User: The target is a DUF2442 domain-containing protein from Bacteroidota, possibly just one domain of it.

Target sequence: MSVSNDIAIQNAAYLDGYRISILFNNGKNKIVDFSPFVTNNNKAALSKYKILSNFKKFEIGEGNIVWGKNWDLIFPVYELYQGKIKN

Starting nanobody: QVQLQESGGGLVQSGGSLRLSCAASRNSSKFIRMGWYRQAPGNQRELVASIFLNGSAKYVDSVKGRFTISRDIAENTVYLQMNSLNPEDTAVYYCKGILFVDWDNDIYWGKGTQVTVSS

Folding the sequences together gives this model.
Amino acid sequence: MSVSNDIAIQNAAYLDGYRISILFNNGKNKIVDFSPFVTNNNKAALSKYKILSNFKKFEIGEGNIVWGKNWDLIFPVYELYQGKIKN
Amino acid sequence: QVQLQESGGGLVQSGGSLRLSCAASRNSSKFIRMGWYRQAPGNQRELVASIFLNGSAKYVDSVKGRFTISRDIAENTVYLQMNSLNPEDTAVYYCKGILFVDWDNDIYWGKGTQVTVSS
């Protein structure tokens, strides 16, 4: 990523289930379903973010979706922008 | 298999400087985040500094203004320039790398490099 003003997440709001509504800095809105993360066989250290109450505590960190005080779990903006999953 | 290799640790006098390097194994995917953690005897491992693929950096308050994290994306390498070192910076410093794979994060740790700051 060589340009600092490329696509970034401007705003994100929890909807329901594991869906988050995301506004990108180019004005585009997408509803992203994070169910693939929830159903993956992933590491135990990150499984706490599959618990809905923890899942809802996401933040925007440097234009990405992040979880945890130290941003332990990161979903890069390009993966969310290019994602197949819609409402 | 991705492996992280730290270098640049050692013994330095208070007020001195060290530069740590951490290189990923050849042909590694680009890490979306790399960082440095440290662990002093009797303490838990703690974040020191981290850097995203876009170059944005995060520092713990105790090192702000003294430490600088940077990266070489092409070489999949992260650096930590440590200035104005004091004995409280003495610790094993660990490199951490994060890859994004299949809607998840894969986490890699280096084996660590000792930094000892004498008074």
């Amino acid at each position: 990523m060589s340009v600092s003003n490329d696509i970034a997440i401007q705003n994100a709001a929890y909807l329901d289930g594991y869906r988050i509504s995301i506004l990108f800095n180019n004005g585009k809105n997408k509803i992203v379903d994070f169910s693939p993360f929830v159903t993956n066989n992933n590491k135990a250290a990150l499984s706490k973010y599959k618990i809905l109450s923890n899942f809802k505590k996401f933040e925007i960190g440097e234009g990405n979706i992040v979880w945890g005080k130290n941003w332990d779990l990161i979903f890069p903006v390009y993966e969310l922008y290019q994602g197949k999953i819609k409402n | 298999q991705v492996q992280l290799q730290e270098s640049g640790g050692g013994l330095v006098q208070s007020g001195g400087s060290l530069r740590l390097s951490c290189a990923a194994s050849r042909n590694s995917s680009k890490f979306i985040r790399m960082g440095w953690y440290r662990q002093a005897p009797g303490n838990q491992r703690e974040l020191v500094a981290s850097i995203f693929l876009n170059g944005s950096a995060k520092y713990v308050d105790s090192v702000k203004g003294r430490f600088t994290i940077s990266r070489d994306i092409a070489e999949n390498t992260v650096y930590l320039q440590m200035n104005s070192l004091n004995p409280e910076d003495t610790a094993v410093y660990y490199c951490k790398g994060i890859l994004f794979v299949d809607w998840d994060n894969d986490i890699y740790w280096g084996k660590g490099t000792q930094v000892t700051v004498s008074s």

What is the site like?

Expert: It combines hydrophobic target residues, including F34, F37, L46 and the stretch from L73 to P76, with polar ones such as K43, E62 and N70. The binder's CDR3 covers much of the hydrophobic part, while CDR1 and CDR2 lie around target W71 and I74. Numbering is sequential along each chain, not by an antibody scheme. However plausible they look, all structures and binding effects here are computed, not measured.

User: With the starting design as the reference, what does S56Y+F100E+D104L do to the binder?

Expert: It is predicted to be highly deleterious, and no reliable pose emerges. In the reference, binder S56 and D104 hydrogen-bond to target E62 and N42, while F100 rests on target F75, P76 and E79. Putting an acid against that partly hydrophobic, partly acidic surface may be costly, but any of the mutations could contribute.

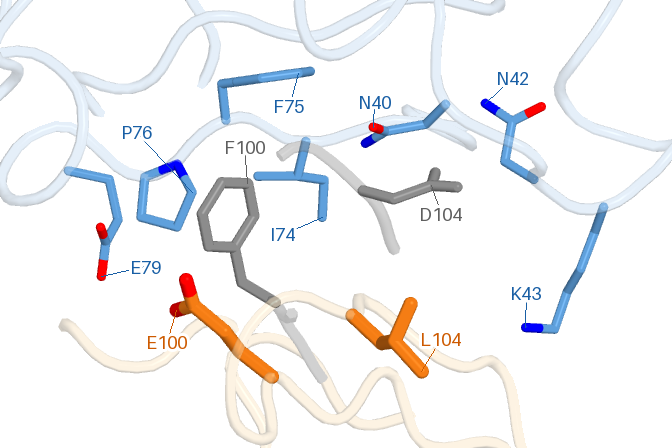
D104L and F100E overlaid on the starting pose near target N42, F75, P76 and E79, with old side chains gray, new ones orange and target residues blue. These views use one predicted model apiece and draw its polar contacts as dashes; the text counts only contacts that most of the models share.

User: What about I107Y?

Expert: Predicted affinity rises, and this variant becomes the reference. Like isoleucine, the CDR3 tyrosine lies against target L46, but it also hydrogen-bonds to the backbone of target D72, which probably explains the gain.

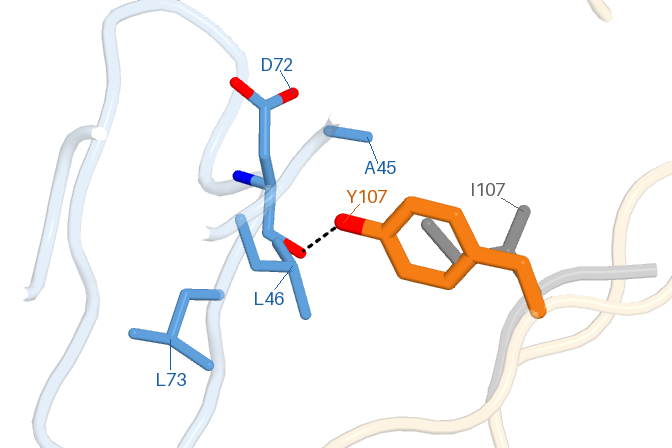
I107Y beside target L46 and D72.

User: And L53Y+K58R+N105F?

Expert: The variant outperforms in silico, so all three carry forward. In CDR2, L53 has no stable contact, whereas Y53 meets target P76 and Y78 and hydrogen-bonds to N64 and the V77 backbone. Binder R58 keeps lysine's contact with target W71 and adds a bond to the K69 backbone. In CDR3, F105 trades a bond to the target I74 backbone for a hydrophobic setting among F37, L46, L73 and F75. The pose also shifts, and no single mutation can take the credit.

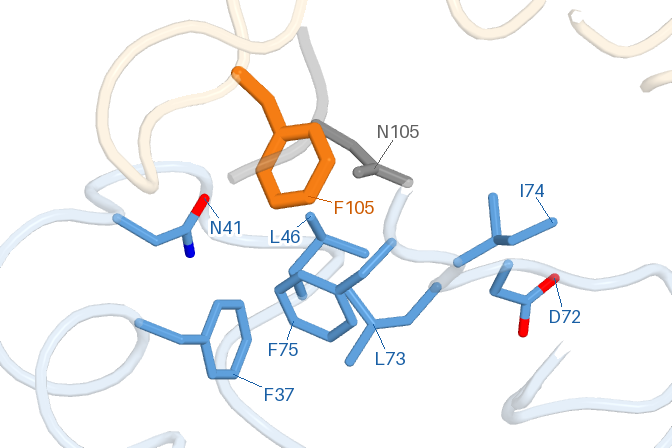
N105F among target F37, L46, L73 and F75.

User: How does S28I+K30D+N54Y fare?

Expert: It is predicted to be beneficial and becomes the reference. CDR1 positions 28 and 30 make no lasting target contact before or after. Binder N54 only grazes target E62 and N64, while Y54 lies against both and hydrogen-bonds to E62. That is the visible gain, though the CDR1 mutations may act indirectly.

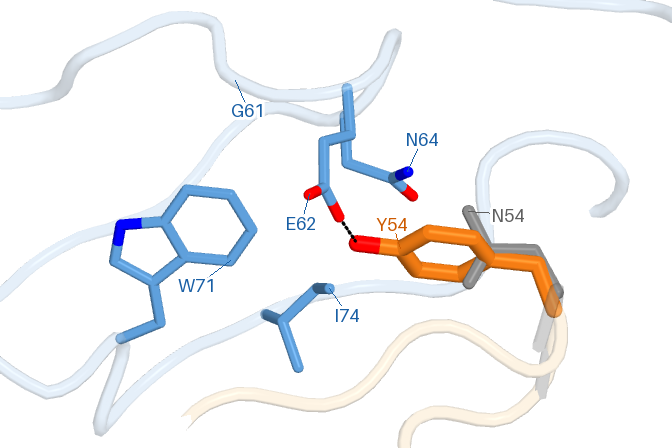
N54Y next to target E62 and N64.

User: What happens with Y54R?

Expert: The swap is predicted to be neutral, and Y54 stays. Arginine leaves target E62 and N64 for A8 and a hydrogen bond to the I7 backbone. Binder F105 loses target F37 and F75, but binder D61 gains a salt bridge with target K69, so gains and losses may cancel.

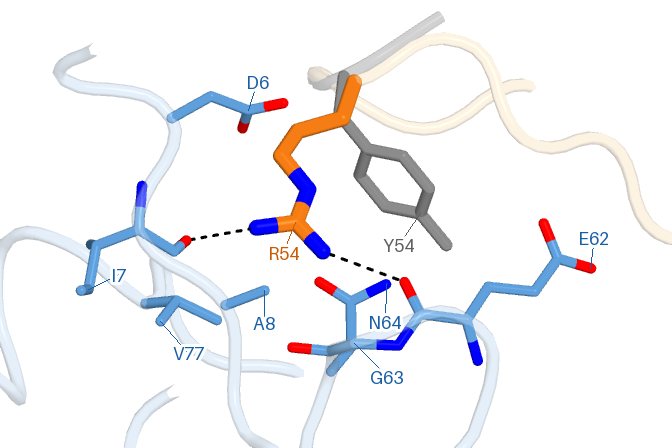
Y54R with target I7, A8, E62 and N64.

User: What comes of I32V+I98M+Y107I?

Expert: Together they are predicted to improve binding, giving a new reference. In CDR1, V32 touches target I74 and P76 just as isoleucine does. In CDR3, position 98 goes from no stable contact to brushing target D72. Binder Y107, which by now only leans on target K43, reverts to an isoleucine with no steady partner. These contacts don't explain the improvement.

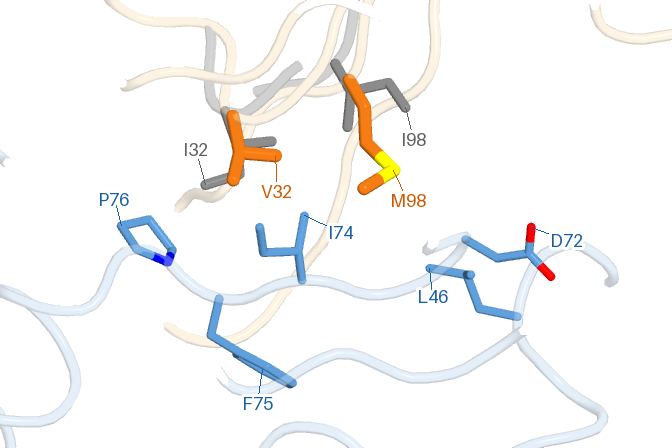
I32V and I98M near target D72, I74 and P76.

User: How about Y53S+Y54L+F105R?

Expert: Predicted affinity falls sharply, so the reference stands. Binder S53 loses tyrosine's contacts with target N64, P76 and V77, and both it and L54 bond to target E62 through their backbones in a shifted pose. Of phenylalanine's hydrophobic partners, binder R105 keeps only target L46, and its charge sits close to target K43. Lost packing and repulsion are both plausible causes.

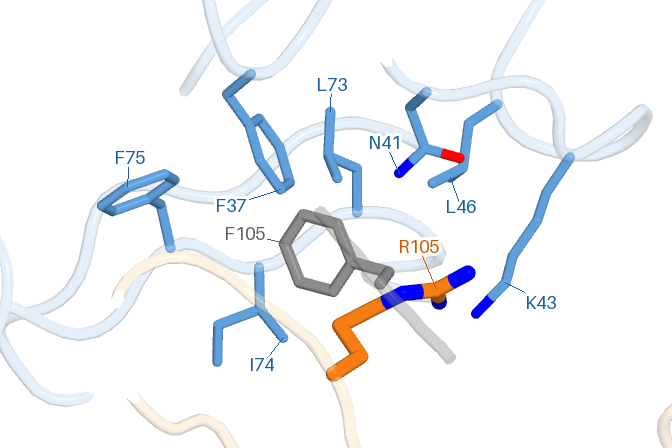
F105R amid target F37, K43, L46 and F75.

User: And R33L+R58N+F100D?

Expert: This is predicted to be very harmful and is not kept; the model finds no dependable pose. It removes the arginines by which the binder bonds to the target N70 backbone and lies on W71. It also puts an acid at binder position 100, near target E79, although that effect is not isolated.

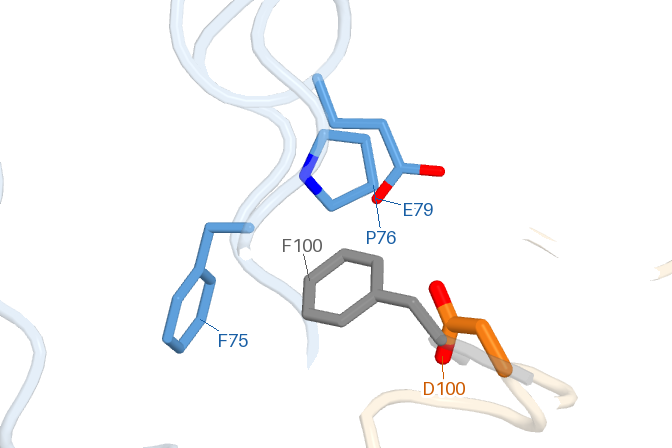
F100D by target F75, P76 and E79.

User: What does I107F do?

Expert: It is predicted to be harmless, without enough benefit to replace I107. The ring reaches target K43 and L46, where isoleucine has no stable contact, so extra packing here seems to be worth little.

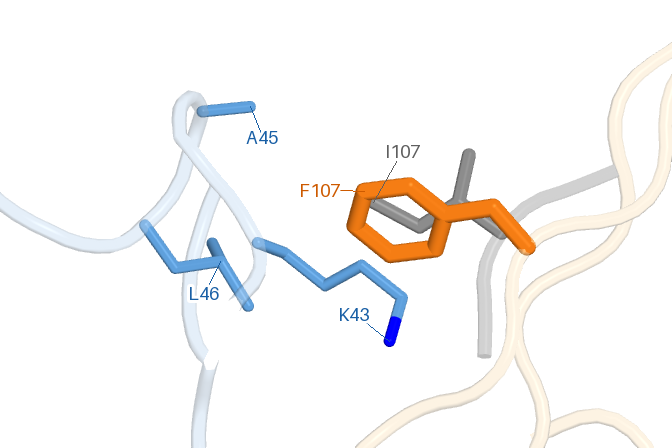
I107F alongside target K43 and L46.

User: What about R33S+F52I+D106E?

Expert: The variant underperforms in silico and is set aside. Binder S33 loses arginine's bond to the target N70 backbone, and I52 keeps target W71 but loses I74. Binder position 106 only skims target K43 with either acid, so the shorter side chains at 33 and 52 are the likelier causes.

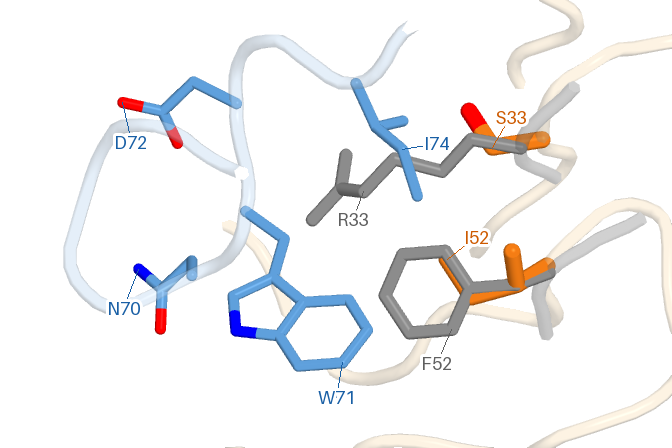
F52I and R33S facing target N70, W71 and I74.

User: And I107T?

Expert: Predicted affinity is essentially unchanged, and I107 remains. Threonine just brushes target K43, and binder F105 loses its backbone bond to that residue at no apparent cost. Position 107 seems to accept a small polar side chain too.

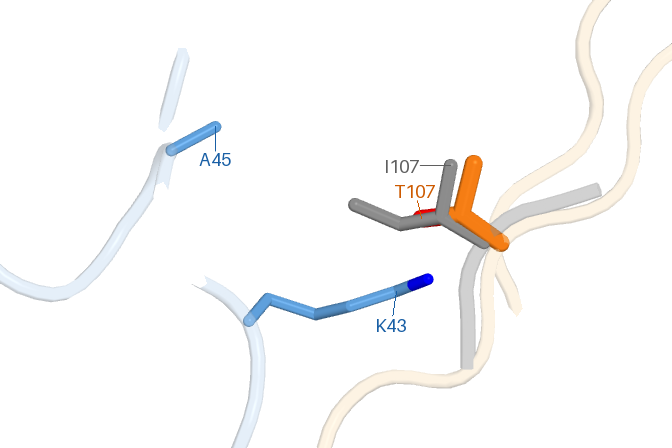
I107T near target K43 and A45.

User: How does R33N+Y53W+S56K fare?

Expert: It is predicted to impair binding, leaving the reference in place. Binder N33 drops the bond to target N70 and hardly reaches I74. Binder W53 covers target N64, I74, P76 and V77 without tyrosine's hydrogen bonds, and K56 touches target E62 without serine's. Packing apparently fails to make up for the polar contacts lost.

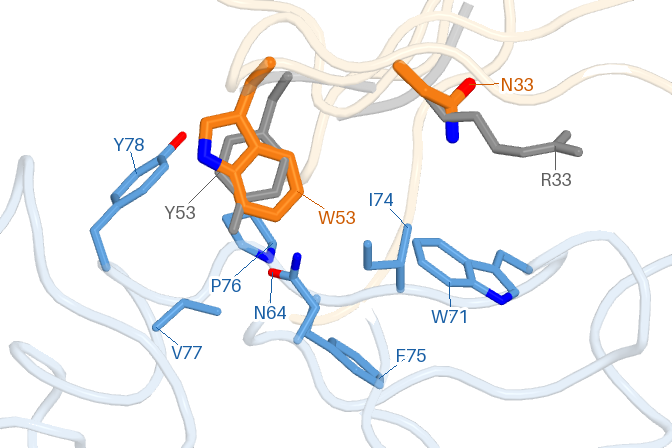
Y53W and R33N with target N64, I74, P76 and V77.

User: What happens with Y53L?

Expert: Predicted affinity drops steeply, no trustworthy pose remains, and Y53 is retained. Leucine lacks the ring and hydroxyl with which tyrosine engages target N64, P76 and V77. The starting design has a pose with L53, so the reference seems to have come to depend on tyrosine as other positions changed.

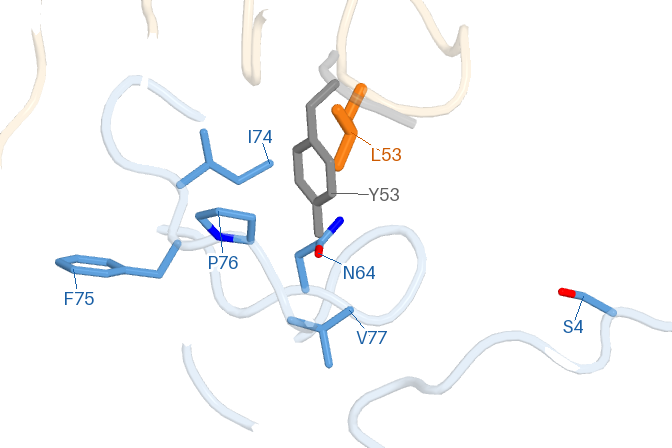
Y53L beside target N64, P76 and V77.

User: What comes of Y53Q+M98K+W103M?

Expert: The combination is predicted to be strongly deleterious and is not adopted. Binder Q53 scarcely reaches target P76, and its neighbour Y54 loses target E62 and N64. In CDR3, W103 spans target F34, P36, F37, F75 and L80, whereas methionine touches only F37 and K84. Binder K98 gains a bond to the target D72 backbone, apparently too little to offset removing both aromatics.

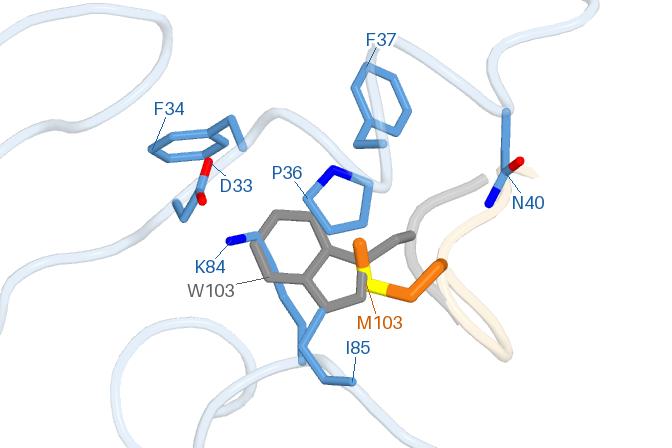
W103M against target F34, P36, F37 and K84.

User: How about R58H?

Expert: It performs about as well in silico, so R58 stays. Histidine preserves the contact with target W71 and adds a hydrogen bond to E62. A flat group against W71 may be enough at this binder position.

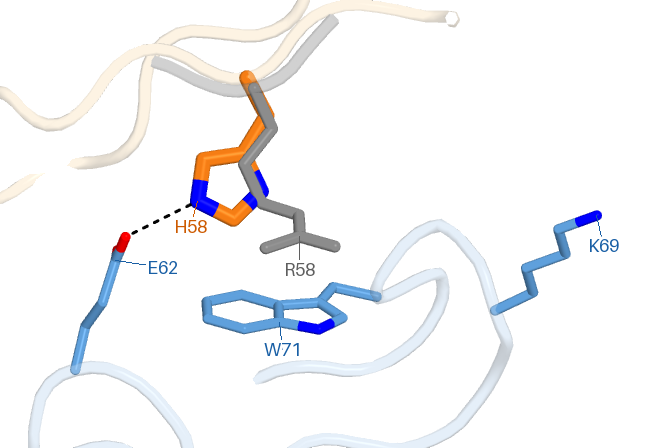
R58H between target E62 and W71.

User: And V32I+Y53D+Y54N?

Expert: This variant is predicted to be harmful and is dropped. Binder I32 adds target F75 to valine's contacts, but D53 only grazes target P76, and N54 replaces tyrosine's packing with a bond to the target E62 backbone. Given the Y53L result, losing Y53 is the leading suspect.

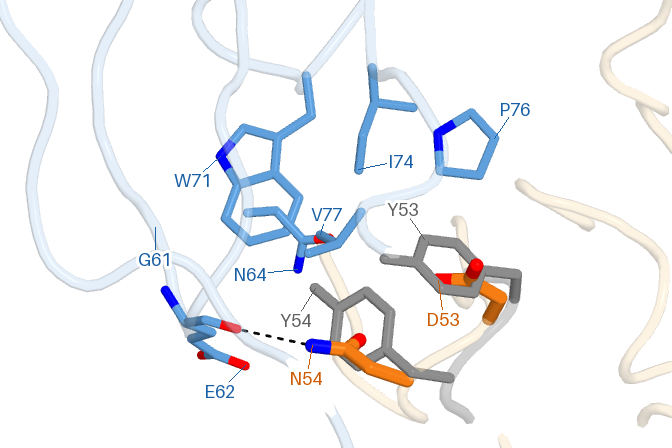
Y54N and Y53D around target E62, N64 and P76.

User: What does V32Y do?

Expert: It is predicted to impair binding severely, so V32 is kept. Tyrosine retains target I74 and P76 and adds F75 and a bond to the I74 backbone. Yet binder F105 loses target F37 and F75, and binder Y53 no longer packs against target N64. The ring may be too bulky and unsettle the other loops, though F105 loses the same contacts harmlessly in Y54R.

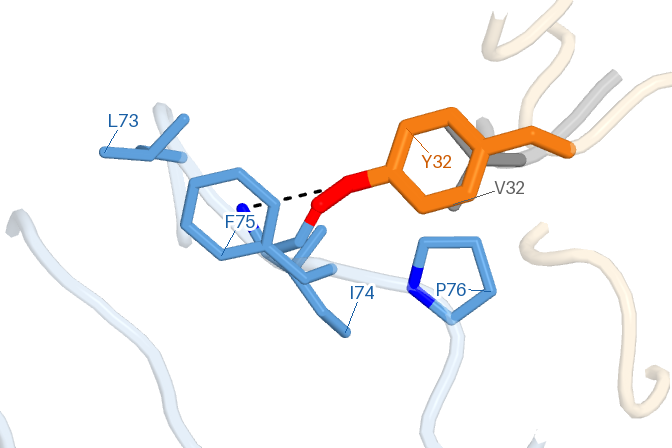
V32Y against target I74, F75 and P76.

User: What about M98L+D104E+I107V?

Expert: The set is predicted to be neutral, and the reference is unchanged. Binder L98 touches target L46 instead of brushing D72, E104 rests on target N40 as aspartate does, and V107, like isoleucine, has no stable partner. These conservative CDR3 swaps leave the chemistry much the same.

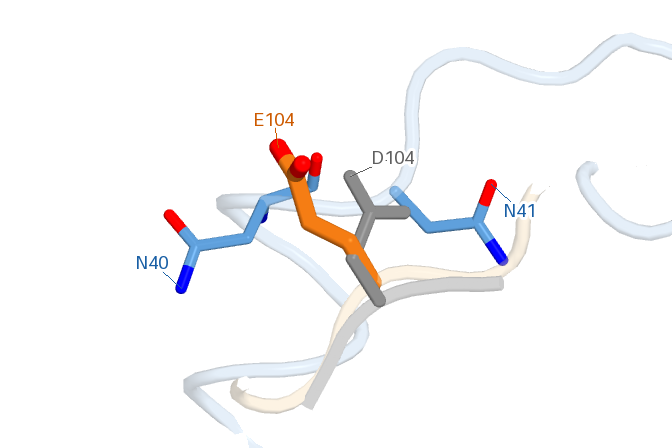
D104E by target N40 and N41.

User: How does R33I+R58I+D104Y fare?

Expert: It underperforms by a wide margin in silico and is not carried forward. Binder I33 exchanges the bond to target N70 for packing on I74, I58 moves from target W71 to N70, and Y104 still rests on target N40. Losing the arginines' contacts is a plausible cause, though Y104 may contribute.

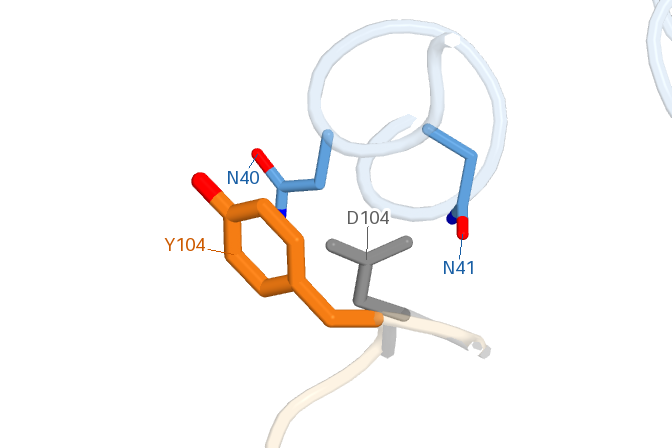
D104Y by target N40 and N41.

User: Which design is best overall?

Expert: It is the reference reached with I32V+I98M+Y107I, which differs from the start by S28I+K30D+I32V+L53Y+N54Y+K58R+I98M+N105F. It far outperforms the start in silico, and its interface is modelled with confidence.

Final sequence: QVQLQESGGGLVQSGGSLRLSCAASRNISDFVRMGWYRQAPGNQRELVASIFYYGSARYVDSVKGRFTISRDIAENTVYLQMNSLNPEDTAVYYCKGMLFVDWDFDIYWGKGTQVTVSS

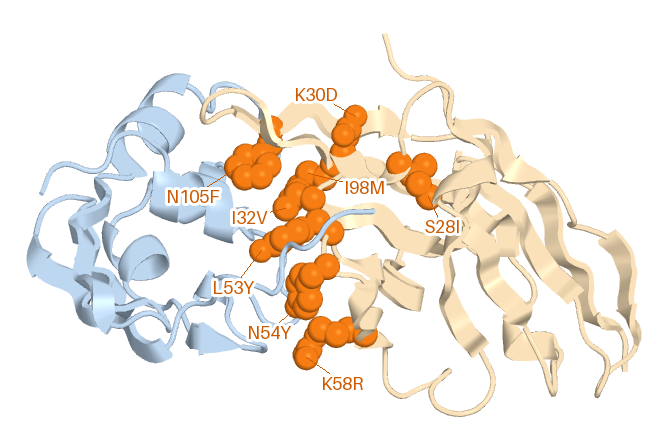
The final complex, with the target pale blue, the binder pale orange and side chains that differ from the start as orange spheres.

User: What does this target want from a binder?

Expert: The predictions favor aromatic CDR3 side chains on its hydrophobic surface: binder F100 on target F75 and P76, W103 on F34, P36, F37, F75 and L80, and F105 on F37, L46, L73 and F75. Variants with an acid at 100, methionine at 103 or arginine at 105 all fare much worse in silico, though each carries other mutations.

The clearest single-mutation evidence favors tyrosine at binder 53, which combines packing on target P76 with bonds to N64 and V77, and warns against tyrosine at 32, where a compact aliphatic residue suits target I74 and P76. Binder R33, bonded to the target N70 backbone, and F52, on W71 and I74, also look worth keeping, though neither is changed alone.

The predictions allow more freedom elsewhere: tyrosine or arginine at binder 54, arginine or histidine at 58, and several side chains at 107. Added contacts do not reliably raise predicted affinity, so the favored designs preserve the aromatic packing and its neighbouring hydrogen bonds without crowding them.